Client: The target is large ribosomal subunit protein bL21, and the binder is an antibody Fv, with each chain numbered sequentially.
Target sequence: MFAVIEANGKQIRVQEGDVLRLDRVTGGADQEVVFDRVLFAHDGNDFLAGSPLVQNATVTARILRQAKGRKVMVFHYKPKKRIRKRYGHRQPVTELRIEKIALS
Starting VH and VL, our first reference: VH: QVQLVESGGGSVQPGRSLRLSCEASGFTTNYGTMHWVRQPPGKGLEWVSSIRSSRDSTAYADSVKGRFTISRDNARNSLYLQMNSLRLEDTAFYYCAKQVITVSPEGKIDIYWGQGTLVTVSS VL: QSVLTQPPSASGTPGQRVTISCSGSSSNTDELFVYWYQQLPGTAPKLLIYRDNNRASGVPDRFSGSRSGTSASLAISGLRSEDEADYYCAASDASNSLYHVFGTGTKVTVL

Predicted structure:
Amino acid sequence: MFAVIEANGKQIRVQEGDVLRLDRVTGGADQEVVFDRVLFAHDGNDFLAGSPLVQNATVTARILRQAKGRKVMVFHYKPKKRIRKRYGHRQPVTELRIEKIALS
Amino acid sequence: QVQLVESGGGSVQPGRSLRLSCEASGFTTNYGTMHWVRQPPGKGLEWVSSIRSSRDSTAYADSVKGRFTISRDNARNSLYLQMNSLRLEDTAFYYCAKQVITVSPEGKIDIYWGQGTLVTVSS
Amino acid sequence: QSVLTQPPSASGTPGQRVTISCSGSSSNTDELFVYWYQQLPGTAPKLLIYRDNNRASGVPDRFSGSRSGTSASLAISGLRSEDEADYYCAASDASNSLYHVFGTGTKVTVL
């Protein structure tokens, strides 16, 4: 059983137990969140294709932690004072575990 | 449709105990933070206790700490409140509430409430 | 335990704007979020606003929330007779959402 969800503008194939890293998702550690935009699913027997969404399908995940992601290199340029030292700005990242794919 | 149904309310004398239950149905997930909130008749809302799906994360209002114990059964989607050493000021409607966080493009929080169960403490 | 203070009552005529204040003693604004609830007579509370200024599902846009420091406000524009209810603010911890406090409540009367 798997599903393809739409989250943060991306299509992501998921199975129960998968760990995802997404751009900031509202919530604290150990809280569950629901993905209600399921584009495609396979229940083990049949494919369910959305038009655009699979009806009555949801994916539940648990927030493992709120973290900072990869550093985003910020390059400041000024005509007379070229800044040669790069410094990172980390984007908020939420790590989640997929707990349940519910297909009605 | 989602539903929360409280039970176990009743009339008891001070110093006695009651156990409240809340059964959740129709939810797509058995997880999510759950709460007990009380309201004395004709008065305002008072938060009582909260519990996360993880069994170790609980919180209590100072007025009930040490006397009340919140617990849950995630497999049954049930919430409980063990109320010991009941006092006159514990007389209230007790509501069960459940928070659901949705990640879809807008990101939103919904909080669902039951209809409440009445606890009366009187001598 | 902390208390969020609200005016005990507010009133307006149909079509007017009513504003309800909510103020607390907390100084750490980055760690708390404000929620607003409507309670119609004889019913359970209903969420109107979550996390300061976001409307809950199915809530008309004439309800709006705002926050400045330790103060929050609910505004009801285009007041209607069905808005006659009790309104509660609440605060919860932004990081774990386990600890909560309700405001004292405001009874809104439509004249």
The structures are predicted, and every binding call is computed from how those predicted interfaces score; nothing here is measured.

Assume VH T29N + S104I were introduced. In the reference, T29 in CDR-H1 lies against target V34 and T60, while S104 in CDR-H3 hydrogen-bonds to target D36 and touches R37. Is binding to the target predicted to drop?

Consultant: Yes, it's predicted to drop, so the reference stays. The model finds no trustworthy placement for either new side chain. Isoleucine can't hydrogen-bond to D36 through its side chain, which may contribute, but the two swaps aren't separated.

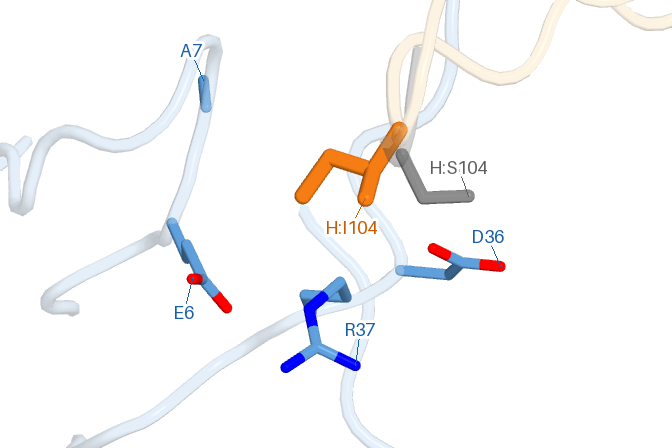
Close-up of VH S104I near target E6, A7, D36 and R37, with the old side chain gray, the new one orange and the target blue. These views use one predicted model apiece and draw its polar contacts as dashes; the text counts only contacts that most of the models share.

Client: Is binding lost with VH S53E? S53 sits in CDR-H2 and hydrogen-bonds to target E32.

Consultant: Yes, predicted binding declines, and the reference stands. E53 gains a salt bridge with target R62, and its side chain hydrogen-bonds to the backbone of target E32. It also puts a second negative charge beside E32, and that repulsion probably outweighs the gains. Elsewhere, VH S104 loses its bond to D36.

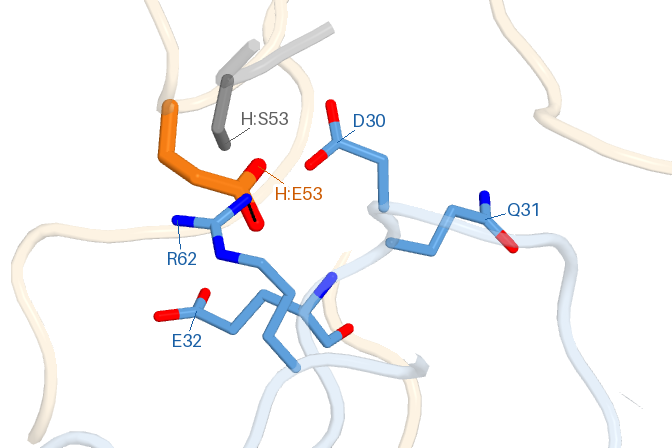
Close-up of VH S53E with target D30, Q31, E32 and R62.

Client: Could VH R52S + I101L boost the avidity of the binder for the target? R52 in CDR-H2 hydrogen-bonds through its side chain to the backbone of target A29 and lies along Q31. I101 in CDR-H3 covers target Q31 and V33 and pairs backbone to backbone with V34.

Consultant: No, it's predicted to weaken binding, and by a wide margin. The reference is unchanged. Neither new residue gets a reliable placement. Serine is too short to replace arginine's reach, which may matter, though the leucine could equally be at fault.

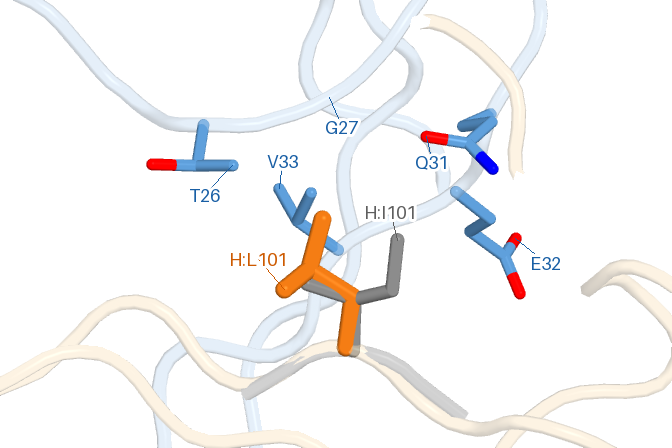
Close-up of VH I101L with target T26, G27, Q31, E32 and V33.

Client: Would VH G32E + S104N likely compromise the hold of the binder on the target? G32 in CDR-H1 makes a backbone hydrogen bond to target E32, and S104 bonds to D36 beside R37.

Consultant: Yes, the predictions have it compromising the hold; we keep the reference. The new VH E32 only grazes target E32 and V34, and like charges there probably repel. N104 still touches R37, but its side chain now bonds to the backbone of target E6 instead of to D36. VH T28 also leaves target T58. The pair shares the blame.

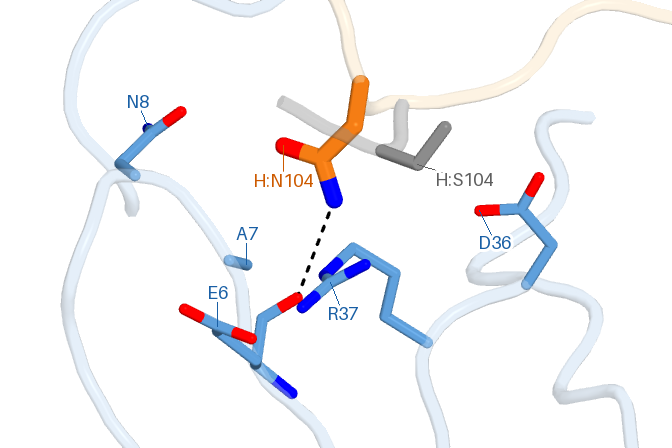
Close-up of VH S104N with target E6, A7, N8, D36 and R37.

Client: Assume VH Q99M + V103I were introduced. Both are in CDR-H3: Q99 just brushes target Q31, while V103 sits on V25, V33 and F35 and pairs through its backbone with V34. Is binding predicted to drop?

Consultant: No, it's predicted to rise, and this mutant becomes the reference. M99 now rests on target Q31 and bonds to it through its backbone. I103 keeps its old contacts, adds A7, and extends its backbone pairing to D36. The larger isoleucine probably covers more of the greasy surface, but the pair shares the credit. The pose also shifts: VH T29 now bonds to target E32, while S53 trades its E32 bond for a backbone bond to D30.

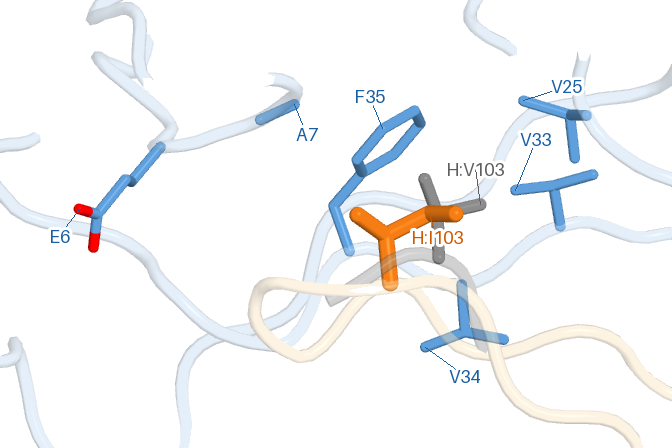
Close-up of VH V103I with target E6, A7, V25, V33, V34 and F35.

Client: Is binding lost with VH I101G + P105Y? In the new reference, I101 covers target V25, Q31 and V33 and pairs through its backbone with E32 and V34. P105, also in CDR-H3, rests on R37.

Consultant: Yes, predicted binding falls sharply, and the reference holds. The model can't place either new residue with confidence. Glycine gives up the whole hydrophobic side chain and makes the loop more flexible, a plausible cause, but the bulky tyrosine may be just as responsible.

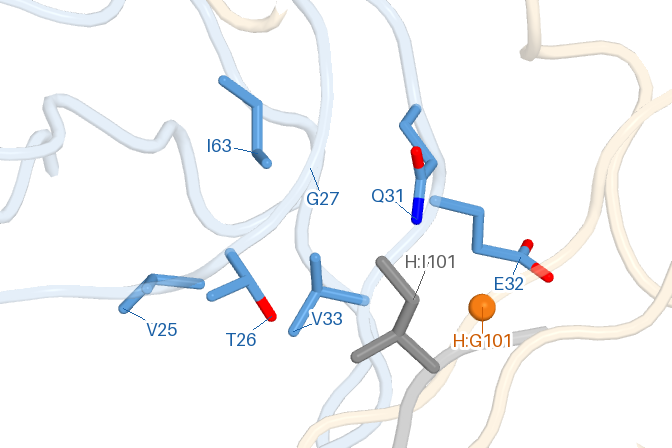
Close-up of VH I101G with target V25, T26, G27, Q31, E32, V33 and I63.

Client: Could VH T29R + G32K boost the avidity of the binder? T29 bonds to target E32 and touches T60, while G32 pairs backbone to backbone with D30.

Consultant: No, it's predicted to weaken binding severely, so the reference remains. Positive charges near target D30 and E32 might sound attractive, yet neither side chain finds a dependable placement. The contacts don't tell us why, or which swap does the harm.

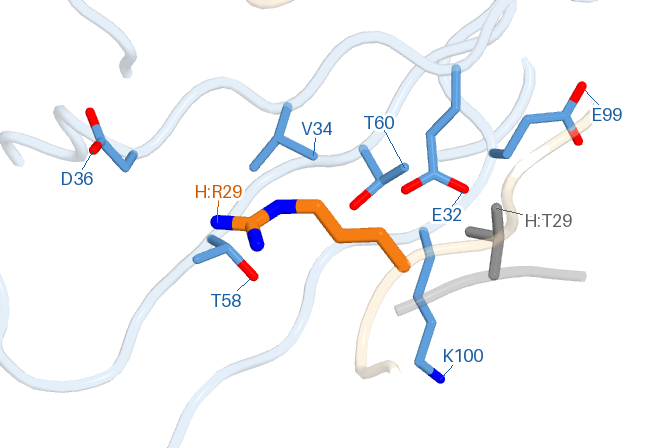
Close-up of VH T29R, laid onto the earlier design's pose, with target E32, V34, D36, T58, T60, E99 and K100.

Client: Would VH M99K + I103V likely compromise the hold on the target? M99 rests on target Q31 and bonds to it through its backbone; I103 covers A7, V25, V33 and F35 and pairs with V34 and D36.

Consultant: Yes, the predicted hold loosens, and the reference stays. K99 merely skims Q31. V103 loses A7 and the pairing with D36, VH I101 leaves V25, and P105 leaves R37. Smaller, less hydrophobic coverage probably hurts, though the two swaps can't be told apart here.

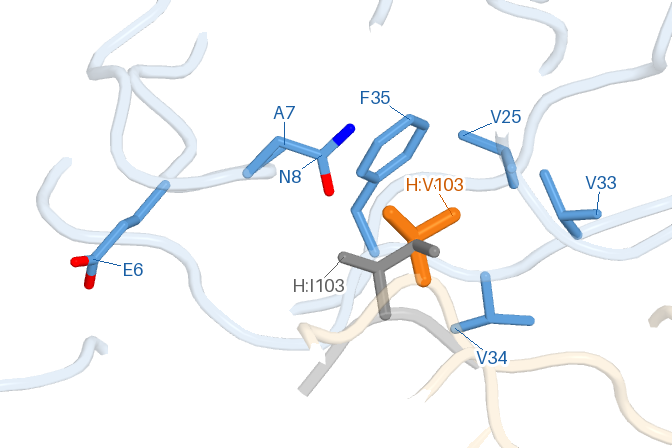
Close-up of VH I103V with target E6, A7, N8, V25, V33, V34 and F35.

Client: Assume VH V100I + I101V were introduced. V100 only skirts target Q31, E32 and V34; I101 covers V25, Q31 and V33 and pairs with E32 and V34. Is binding predicted to drop?

Consultant: No, it's predicted to rise, giving us a new reference. Oddly, the direct contacts shrink: I100 grazes only V34, and V101 touches Q31 while pairing with V34. But the pose shifts, bringing VH Y31 against target E32 and T60 and giving G32 a backbone bond to E32. That resettling may explain the predicted gain; the swapped side chains' own contacts don't.

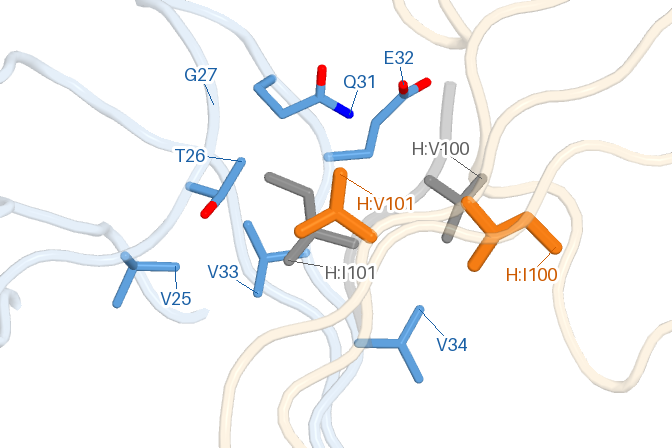
Close-up of VH V100I + I101V with target V25, T26, G27, Q31, E32, V33 and V34.

Client: Is binding lost with VH G32P? G32 holds that backbone bond to target E32.

Consultant: Yes, predicted binding drops steeply, and the reference is kept. P32 has no reliable placement. Proline stiffens the chain and removes a backbone hydrogen-bonding group, so it probably can't stand in for glycine here.

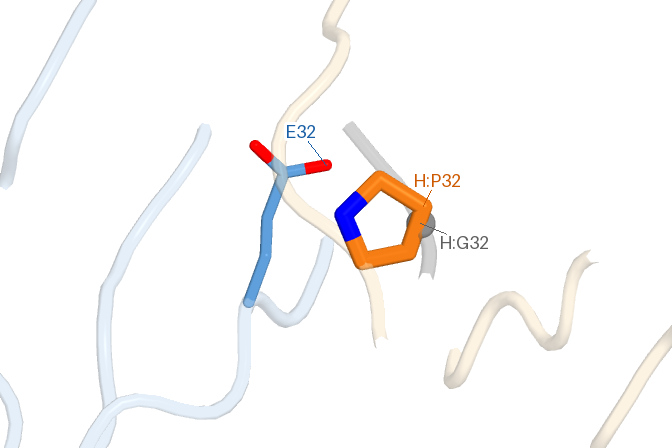
Close-up of VH G32P with target E32.

Client: Could VH I103V alone boost the avidity? I103 covers target A7, V25, V33 and F35 and pairs with V34.

Consultant: No, binding is predicted to weaken; the reference stands. V103 keeps everything except A7, consistent with valine being smaller. The pose also moves: VL R51 gains a side-chain bond to the backbone of target T26, but VH Y31 loses its bond to E99, S53 its bond to R62 and S104 its bond to D36.

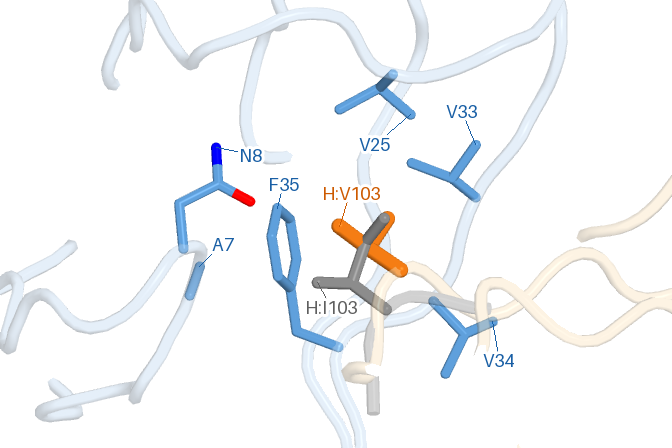
Close-up of VH I103V with target A7, N8, V25, V33, V34 and F35.

Client: Would VL S97R likely compromise the hold on the target? S97, in CDR-L3, lightly touches target G28 and Q31.

Consultant: Yes, the hold is predicted to suffer badly, so the reference doesn't change. The model can't settle R97. Arginine is far larger than serine, and there may simply be no room for it.

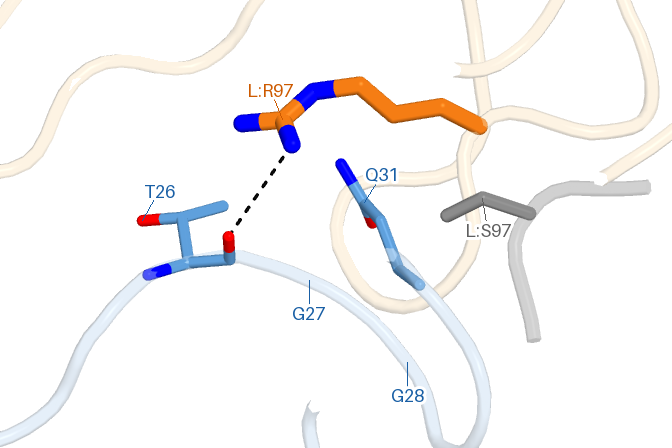
Close-up of VL S97R with target T26, G27, G28 and Q31.

Client: Assume VH G107E were introduced. G107, late in CDR-H3, makes only slight contact with target N8. Is binding predicted to drop?

Consultant: No, it's predicted to rise, and this mutant becomes the reference. E107 lies against target V25 and T26, and its side chain hydrogen-bonds to both the backbone and side chain of T26. A long polar side chain probably supplies reach that glycine lacks. Nearby, VH E106 bonds to N8, though it sits close to like-charged D23, and VL F33 settles on R24. VH S57 loses its bond to D30.

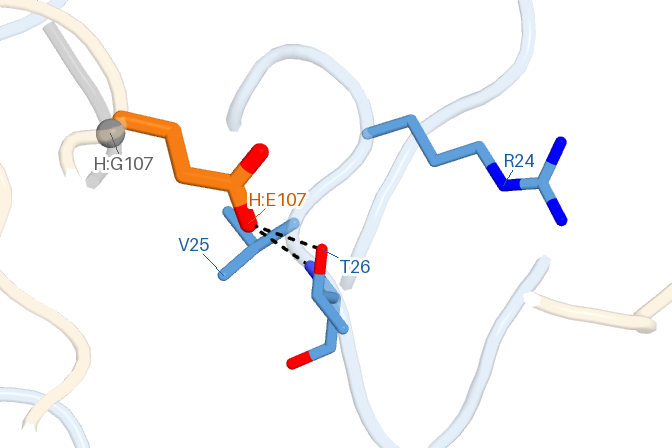
Close-up of VH G107E with target R24, V25 and T26.

Client: Is binding lost with VH V101G? V101's listed contact is now just its backbone pairing with target V34.

Consultant: Yes, predicted binding collapses, and we hold the reference. G101 gets no confident placement. Glycine also has a backbone that could pair, so its extra flexibility is the likelier problem.

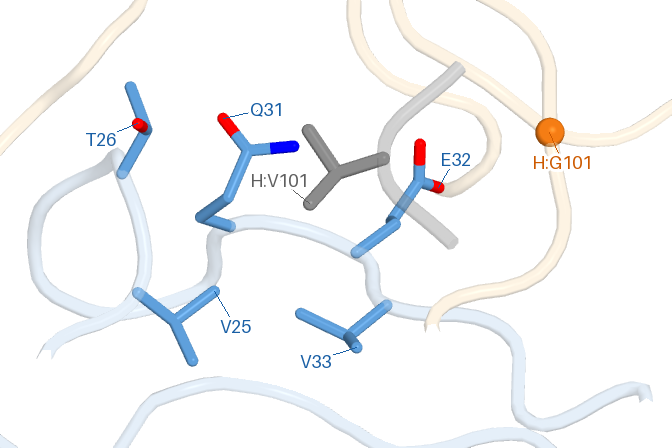
Close-up of VH V101G, laid onto the earlier design's pose, with target V25, T26, Q31, E32 and V33.

Client: Could VH P105A boost the avidity? P105 rests on target E6 and R37 and pairs through its backbone with N8.

Consultant: No, it's predicted to weaken binding, so the reference stays. A105 only skims R37, and VH E106 loses its bond to N8. VH Y31 gains contact with V33 and a side-chain bond to the backbone of A61, apparently not enough to compensate. Alanine's smaller surface is a likely factor.

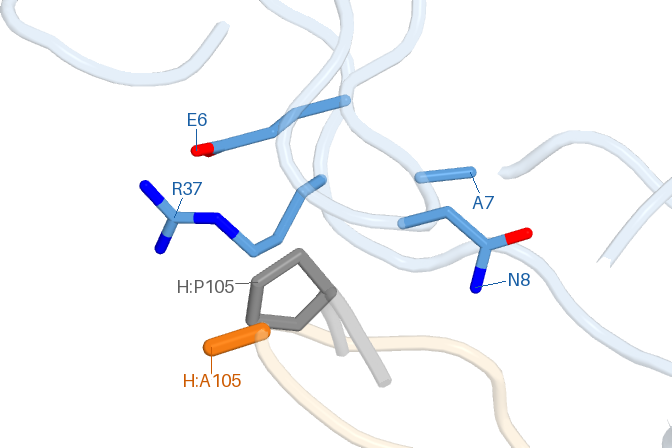
Close-up of VH P105A with target E6, A7, N8 and R37.

Client: Would VH R52S + V101S likely compromise the hold? R52 lies along target D30 and Q31 and bonds to Q31; V101 pairs with V34.

Consultant: Yes, a severe loss of hold is predicted; the reference is untouched. S101 keeps the backbone pairing, but S52 hardly reaches D30. VH Y31 also loses its bond to E99, and S53 loses its backbone bond to E32. Losing arginine's length and positive charge beside D30 probably hurts, though serine at 101 may contribute.

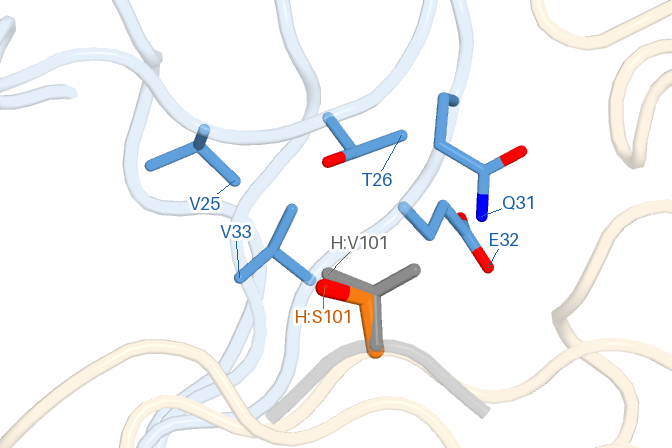
Close-up of VH V101S with target V25, T26, Q31, E32 and V33.

Client: Assume VH I103V + VL E31D were introduced. I103 covers target A7, V25, V33 and F35 and pairs with V34; VL E31, in CDR-L1, rests on Q66. Is binding predicted to drop?

Consultant: No, it's predicted to stay about level, so the reference isn't replaced. V103 keeps A7, F35 and the pairing but leaves V25 and V33. VL D31 lightly touches R24 and Q66, and VL D30 gains a backbone bond to R24, while VL R51 loses its bond to T26. The light-chain changes may offset the smaller valine, but the contacts don't settle it.

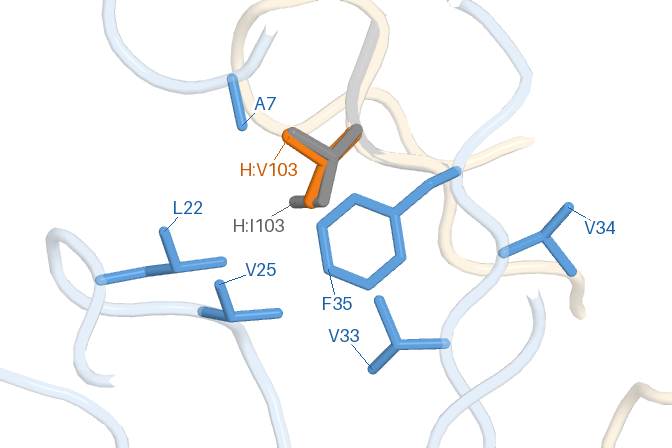
Close-up of VH I103V with target A7, L22, V25, V33, V34 and F35.

Client: So which design stands at the end?

Consultant: The G107E mutant, predicted to bind far better than the start. It carries VH Q99M, V100I, I101V, V103I and G107E, with VL unchanged.
Final VH and VL: VH: QVQLVESGGGSVQPGRSLRLSCEASGFTTNYGTMHWVRQPPGKGLEWVSSIRSSRDSTAYADSVKGRFTISRDNARNSLYLQMNSLRLEDTAFYYCAKMIVTISPEEKIDIYWGQGTLVTVSS VL: QSVLTQPPSASGTPGQRVTISCSGSSSNTDELFVYWYQQLPGTAPKLLIYRDNNRASGVPDRFSGSRSGTSASLAISGLRSEDEADYYCAASDASNSLYHVFGTGTKVTVL

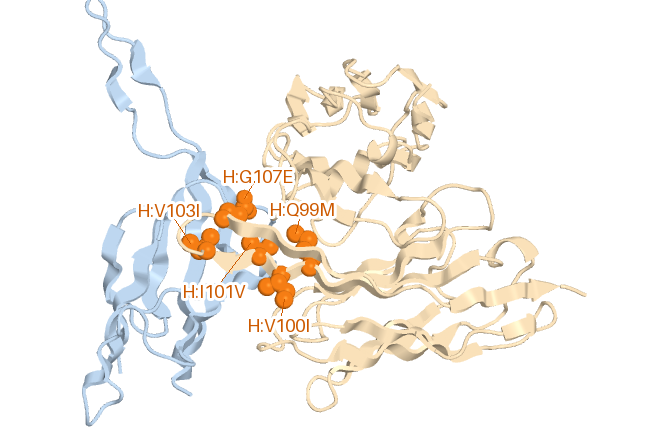
The whole final complex, with the target pale blue, the binder pale orange and the side chains that differ from the start shown as orange spheres.

Client: What does this target want from a binder?

Consultant: The predictions favor a CDR-H3 that runs along target V34 and fills the hydrophobic patch of A7, V25, V33 and F35. VH 103 carries that patch and prefers isoleucine: valine alone is predicted worse, though about level when paired with VL E31D. VH 101 suits a branched hydrophobic residue such as valine. Glycine there is strongly disfavored, while leucine and serine were tried only alongside R52S, so their share of those predicted losses is unknown. P105 is favored over alanine, and E107 suits T26.

In CDR-H1, keep VH G32: proline alone is heavily penalized, and glutamate and lysine do poorly in pairs. In CDR-H2, position 53 wants a small polar residue beside target E32, not another acid. A long, basic R52 looks valuable near D30 and Q31, though its loss is never tested alone. S104, which bonds to D36, carries the same caveat.

On VL, keep residue 97 small, since arginine is predicted to be very costly, and keep F33, Y35 and R51 around target R24 and T26, where no swap has tested them. Above all, the predictions favor avoiding bulk at VL 97, flexibility in the H3 stretch that pairs with V34, and extra negative charge beside E32.